# A helical minibinder for a Cytophagia sigma factor

Our starting design was a 64-residue minibinder that laid its first and third helices against a mostly helical patch near the N-terminus of its target, an RNA polymerase sigma factor from Cytophagia. Nothing was measured at the bench: every structure and every effect on binding was computed.

The target: MTDELLMEAVKNGDLQQVSALFERYNKRIFNFLARMTMDRALAEDLTQNVFLRIIKYRNSYKEGARFQSWIYQVARNVFSDHYQVHKNKFSDFVDIEKVSDHLQDSEENETIHEQEKLLQKSMSLLSEEQRELLILTRFQHMKYEEVAVIMDTTVANIKVKVHRAILKLREHYFELEKI

The starting binder: MEDPQELLEKIFSFIQKEEFTREDVESLIRQVKELKRKGASTEIIILLDIAIKLLIEILEEREQ

The two are predicted to dock like this:
Amino acid sequence: MTDELLMEAVKNGDLQQVSALFERYNKRIFNFLARMTMDRALAEDLTQNVFLRIIKYRNSYKEGARFQSWIYQVARNVFSDHYQVHKNKFSDFVDIEKVSDHLQDSEENETIHEQEKLLQKSMSLLSEEQRELLILTRFQHMKYEEVAVIMDTTVANIKVKVHRAILKLREHYFELEKI
Amino acid sequence: MEDPQELLEKIFSFIQKEEFTREDVESLIRQVKELKRKGASTEIIILLDIAIKLLIEILEEREQ
């Protein structure tokens, strides 16, 4: 069954179909929120809130809309609501240890491990909007058309902003590499 | 031992019908906590937590 058919069943009262949508999207939503917050425990809580809202506000899902676009819109709203309440605490402190803990250590090629750490630190220096754009397009591999729907903007605007975000990321990366 | 899937179905039924009491919710909370102590599958436990949180929200809104 497609995601859209499952969500229509949820709207019609077959709430057990949420289990299939949770299986399909749980890790993707968690990874999106973990990269946005740089805090895995918070990302777990926010992911639960995403699925709670899917059930609670199931009637706001519009027939014909792509479910993937809708669940990412819900995730953005969950993040934004939390960020607005805790704005000063989060924005005042970028936790370097949380960024480092995001980089998994296991096997090593020392060069690859250092590059991953530099990339994560460089991402943490981007604005929230630029980080979100790169997470959606580069880490989640979404097409620009879908990202434009999720972010309520045009494909042309997405193209320009992604280009600028990549340039800014490279700037941060090369500056950190010199240290 | 309670079947986690049957418990989830019961919670979803309450959410859908909205015919439940505070005592029903408290009983479900205890049953979910017991499943967590016994080490049930992480995925089903997460869904149970989500469903219970929603049921609690419904109960609290009705009491406002």

From binder helix 1, E9, F12, I15 and Q16 met the target around G13, L15 and its own Q16. From helix 3, E43, I46, L47, I50 and L54 covered a surface that included target F22, F51, L52 and I55. Binder K53 hydrogen-bonded to target Q48, while E57 and E61 formed salt bridges with target K56. Each mutant was compared with the best design up to that point, which I'll call the parent.

## Along helix 3

With E61I, the binder's predicted engagement with the target faded. Binder E61 had paired with the positive charge of target K56, which isoleucine cannot do. Losing that salt bridge was a plausible cause, although the mutant could not be placed reliably on the target. The glutamate stayed.

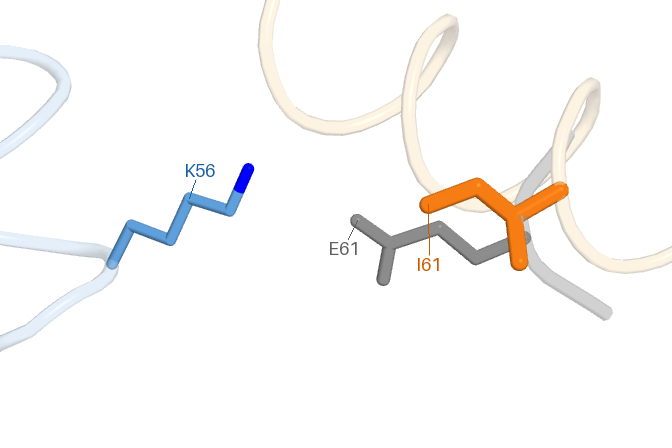
E61I beside target K56, with the old side chain in gray, the new one in orange and the target residue in blue. Here and below, any dashes link polar atoms that lie close in one sampled model; the description keeps to bonds found in a majority of the models.

I46T appeared, by prediction, to boost binding. The threonine lay against target F22 and Q48, just as the isoleucine had, so the contacts alone did not explain the gain. Perhaps a smaller, partly polar side chain better suited a spot between an aromatic ring and an amide. This mutant became the parent.

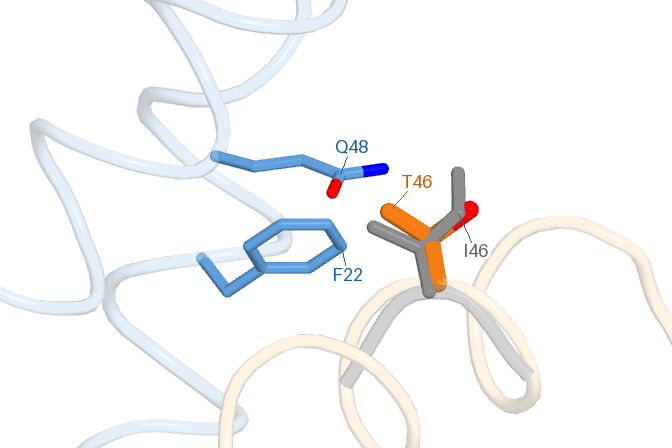
I46T with target F22 and Q48.

Once I50V and L54Q were made together, the binder was expected to grip more loosely than the parent. At position 50, the shorter valine kept target Q48, F51 and L52 but no longer reached F22. Binder Q54 still met target L52, I55 and K56, though it brought an amide to a largely nonpolar surface, and binder E57 lost contact with target L52. Either substitution could have been responsible, and neither was kept.

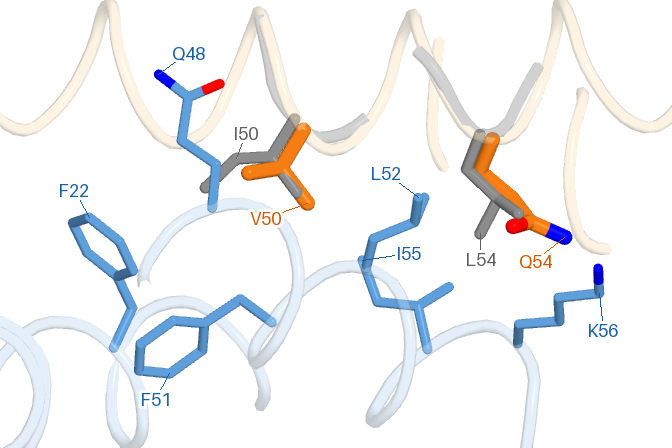
I50V and L54Q with target F22, Q48, F51, L52, I55 and K56.

## Helix 1 and the start of helix 3

The Q16N mutant's modelled engagement intensified. In the parent, binder Q16 had only rested against target G13, without the hydrogen bond seen in the starting design. Asparagine, one methylene shorter, bonded to the G13 backbone and also touched target L15. The shorter reach probably positioned the amide better, and N16 was carried forward.

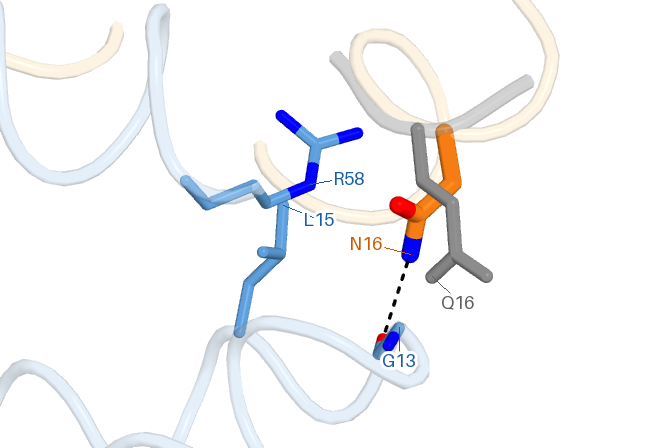
Binder Q16N with target G13, L15 and R58.

In the calculations, F12M appeared to compromise binding severely. Binder F12 had set its ring against target L15 and Q16, whereas the methionine mutant had no dependable bound arrangement. I would infer that a flexible chain could not replace a broad, rigid ring. The parent was unchanged.

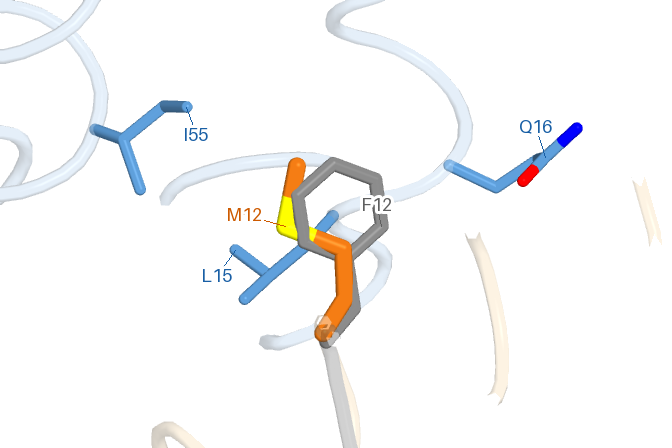
F12M with target L15, Q16 and I55.

With V32L and E43M, the binder was predicted to hold on more tightly than the parent. Position 32, on binder helix 2, made no lasting target contact before or after. At the start of helix 3, E43 had touched target F22, and methionine reached both F22 and E23. Removing a negative charge near target E23 while adding nonpolar surface offered a reasonable explanation, but L32 might also have helped within the binder's fold. Both were kept.

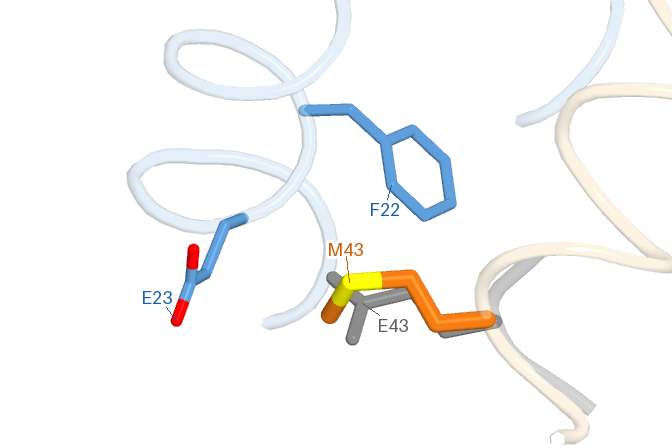
E43M with target F22 and E23.

For the mutant combining N16Q and M43G, computed engagement fell sharply. Back as glutamine, binder residue 16 still touched target G13 but lost the backbone hydrogen bond and the contact with L15. Binder G43, with no side chain, only grazed target F22 and left E23 altogether. Glycine also tends to destabilize helices. Both sites probably suffered, and the pair was dropped.

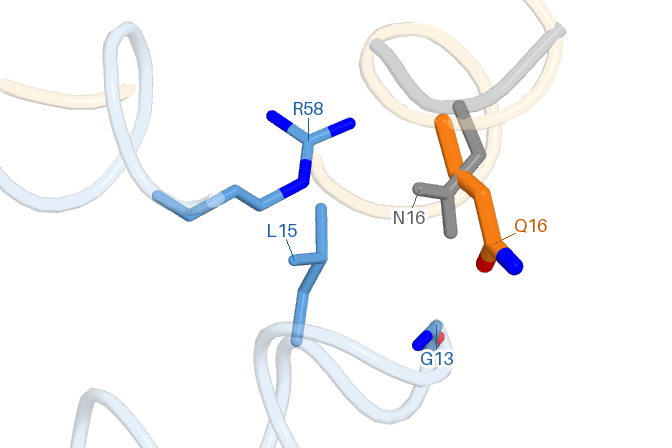
Binder N16Q with target G13, L15 and R58.

F12L together with S27E appeared to weaken predicted binding greatly. The whole binder shifted, and residue 12 left target L15 and Q16 to brush H163, I166, L167 and R170. Binder Q5 and N16 lost their hydrogen bonds to target Q16 and G13, respectively, and binder T46 came away from target Q48. Position 27, on helix 2, had no persistent target contact in either form. This mutant alone could not separate the two substitutions, and neither went forward.

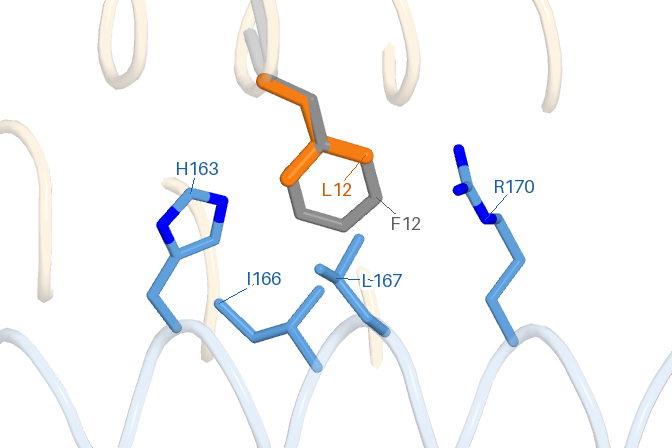
F12L with target H163, I166, L167 and R170, with the parent binder superimposed on the new pose.

## Around target Q48 and Q16

Once D49I was made, the modelled grip was tighter than the parent's. Binder D49 had made no regular contact with the target, and isoleucine only skimmed target Q48, so direct contact explained little. Isoleucine generally suits a helix better than aspartate does, and it may have steadied helix 3. Losing the charge might also have mattered. This mutant became the parent.

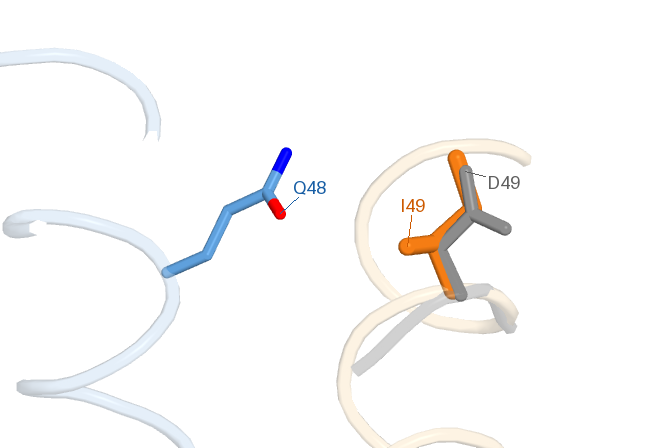
D49I with target Q48.

With F12L on its own, predicted engagement dropped steeply. Leucine still lay against target L15 and Q16, the same partners phenylalanine had. Keeping the same neighbors was evidently not enough, which suggested that the size and flat shape of the ring mattered. F12 stayed.

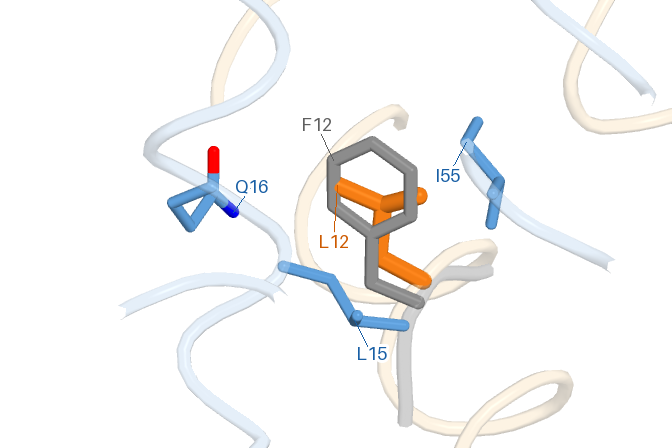
F12L with target L15, Q16 and I55.

E9S appeared to be neutral for computed binding. Binder E9 had leaned on target Q16, and serine formed a hydrogen bond to it instead. One modest interaction seemed to have been traded for another, and the parent kept its glutamate.

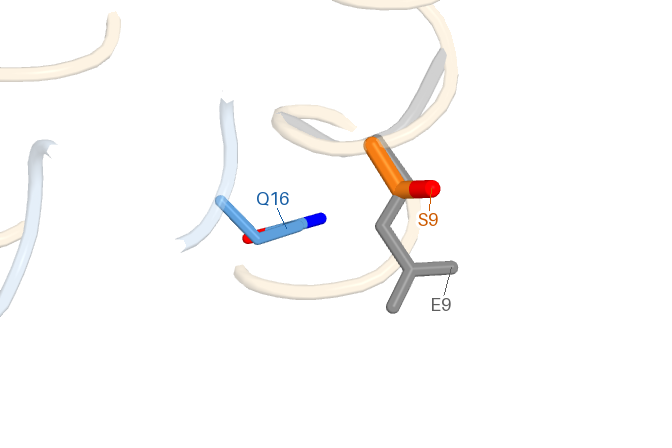
E9S with target Q16.

## The middle of each binding helix

After I50W, the binder was expected to hold the target far more loosely than the parent did. Binder I50 had nestled among target F22, Q48, F51 and L52, while the tryptophan mutant gave no trustworthy placement. The large indole probably could not fit that space, and the substitution was discarded.

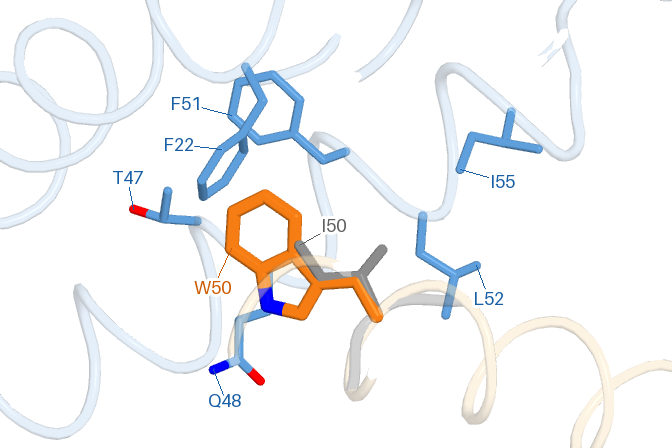
I50W overlaid on the parent's pose, with target F22, T47, Q48, F51, L52 and I55.

The mutant carrying F12V and K53Y lost much of its predicted engagement. Valine removed the ring that had covered target L15 and Q16, and tyrosine replaced the lysine that had hydrogen-bonded to target Q48. Where this binder sat was uncertain. The earlier results at position 12 made valine a suspect, but the effect of tyrosine alone remained unknown. Neither was retained.

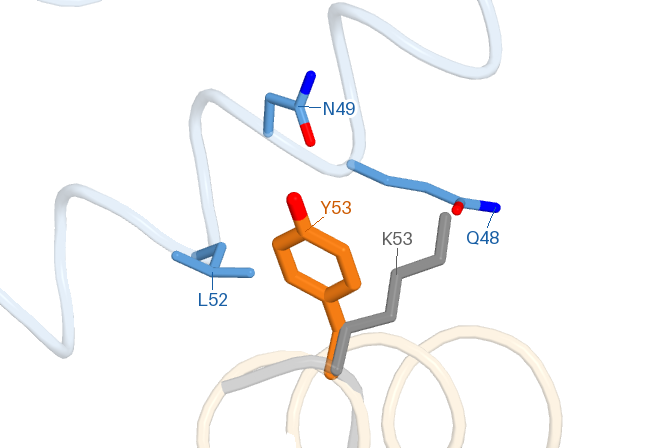
K53Y overlaid on the parent's pose, with target Q48, N49 and L52.

As modelled, F12L with T42K appeared to compromise binding. Leucine again kept contact with target L15 and Q16, and binder position 42 had no stable target partner as threonine or lysine. The loss was milder than with F12L alone, so K42 may have compensated in part, though the contacts did not show how. The parent stood.

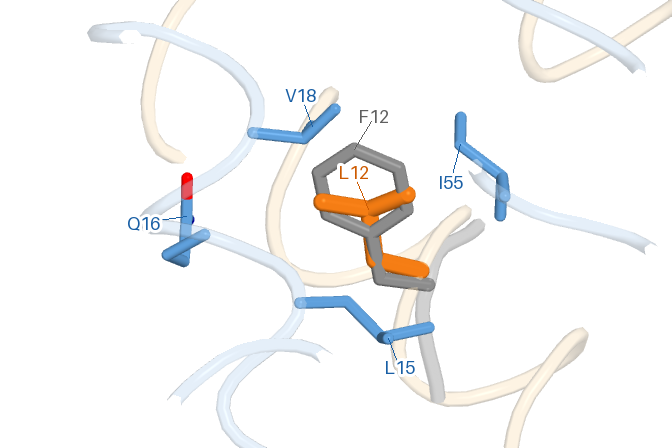
F12L with target L15, Q16, V18 and I55.

Once I50F was made, the predicted grip was far looser than the parent's. Isoleucine's fit against target F22, Q48, F51 and L52 gave way to a complex with no well-defined arrangement. As with tryptophan, an aromatic ring was probably too bulky or the wrong shape here, however hydrophobic it was. I50 stayed.

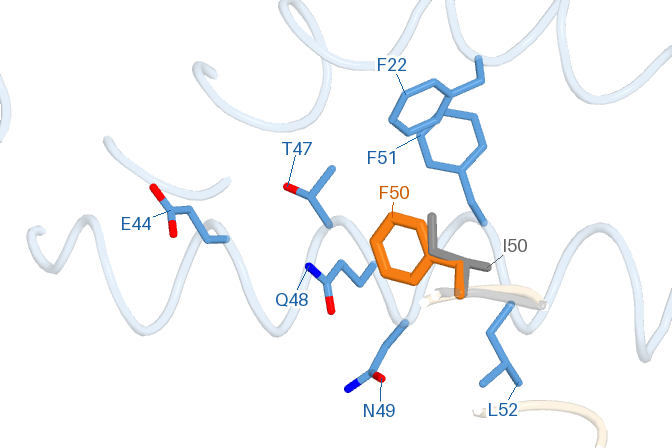
I50F overlaid on the parent's pose, with target residues including F22, Q48, F51 and L52.

## The whole interface

The best design overall carried Q16N, V32L, E43M, I46T and D49I. It was predicted to bind far better than the starting design, and its interface was modelled with confidence.

Its sequence: MEDPQELLEKIFSFINKEEFTREDVESLIRQLKELKRKGASTMIITLLIIAIKLLIEILEEREQ

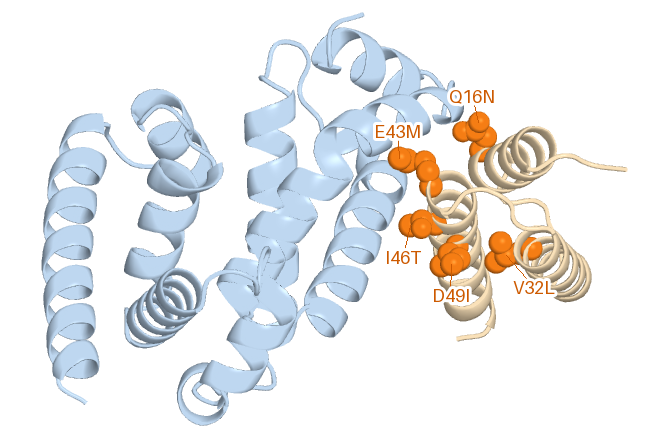
The final complex, with the target in pale blue, the binder in pale orange and the side chains that differ from the start as orange spheres.

So what did this target want from a binder? The predictions favored two hydrophobic anchors of different shapes: phenylalanine at binder position 12, against target L15 and Q16, and isoleucine at 50, among target F22, Q48, F51 and L52. Binder I15, L47 and L54 supplied the surrounding nonpolar contact, though none was varied alone.

Around those anchors, the predictions favored a short amide at binder position 16 for the backbone of target G13, a small threonine at 46 beside target F22, isoleucine over aspartate at 49, and glutamate at 61, joining E57 at target K56. Methionine at 43 was favored in company with leucine at 32. Binder K53 kept its hydrogen bond to target Q48, and position 9 accepted glutamate or serine.

What the predictions argued against most clearly was an aliphatic replacement at 12, an aromatic ring at 50, or trading the charge at 61 for isoleucine. Glycine at 43, valine at 50, tyrosine at 53 and glutamine at 54 also deserved caution, although each was seen only alongside another substitution.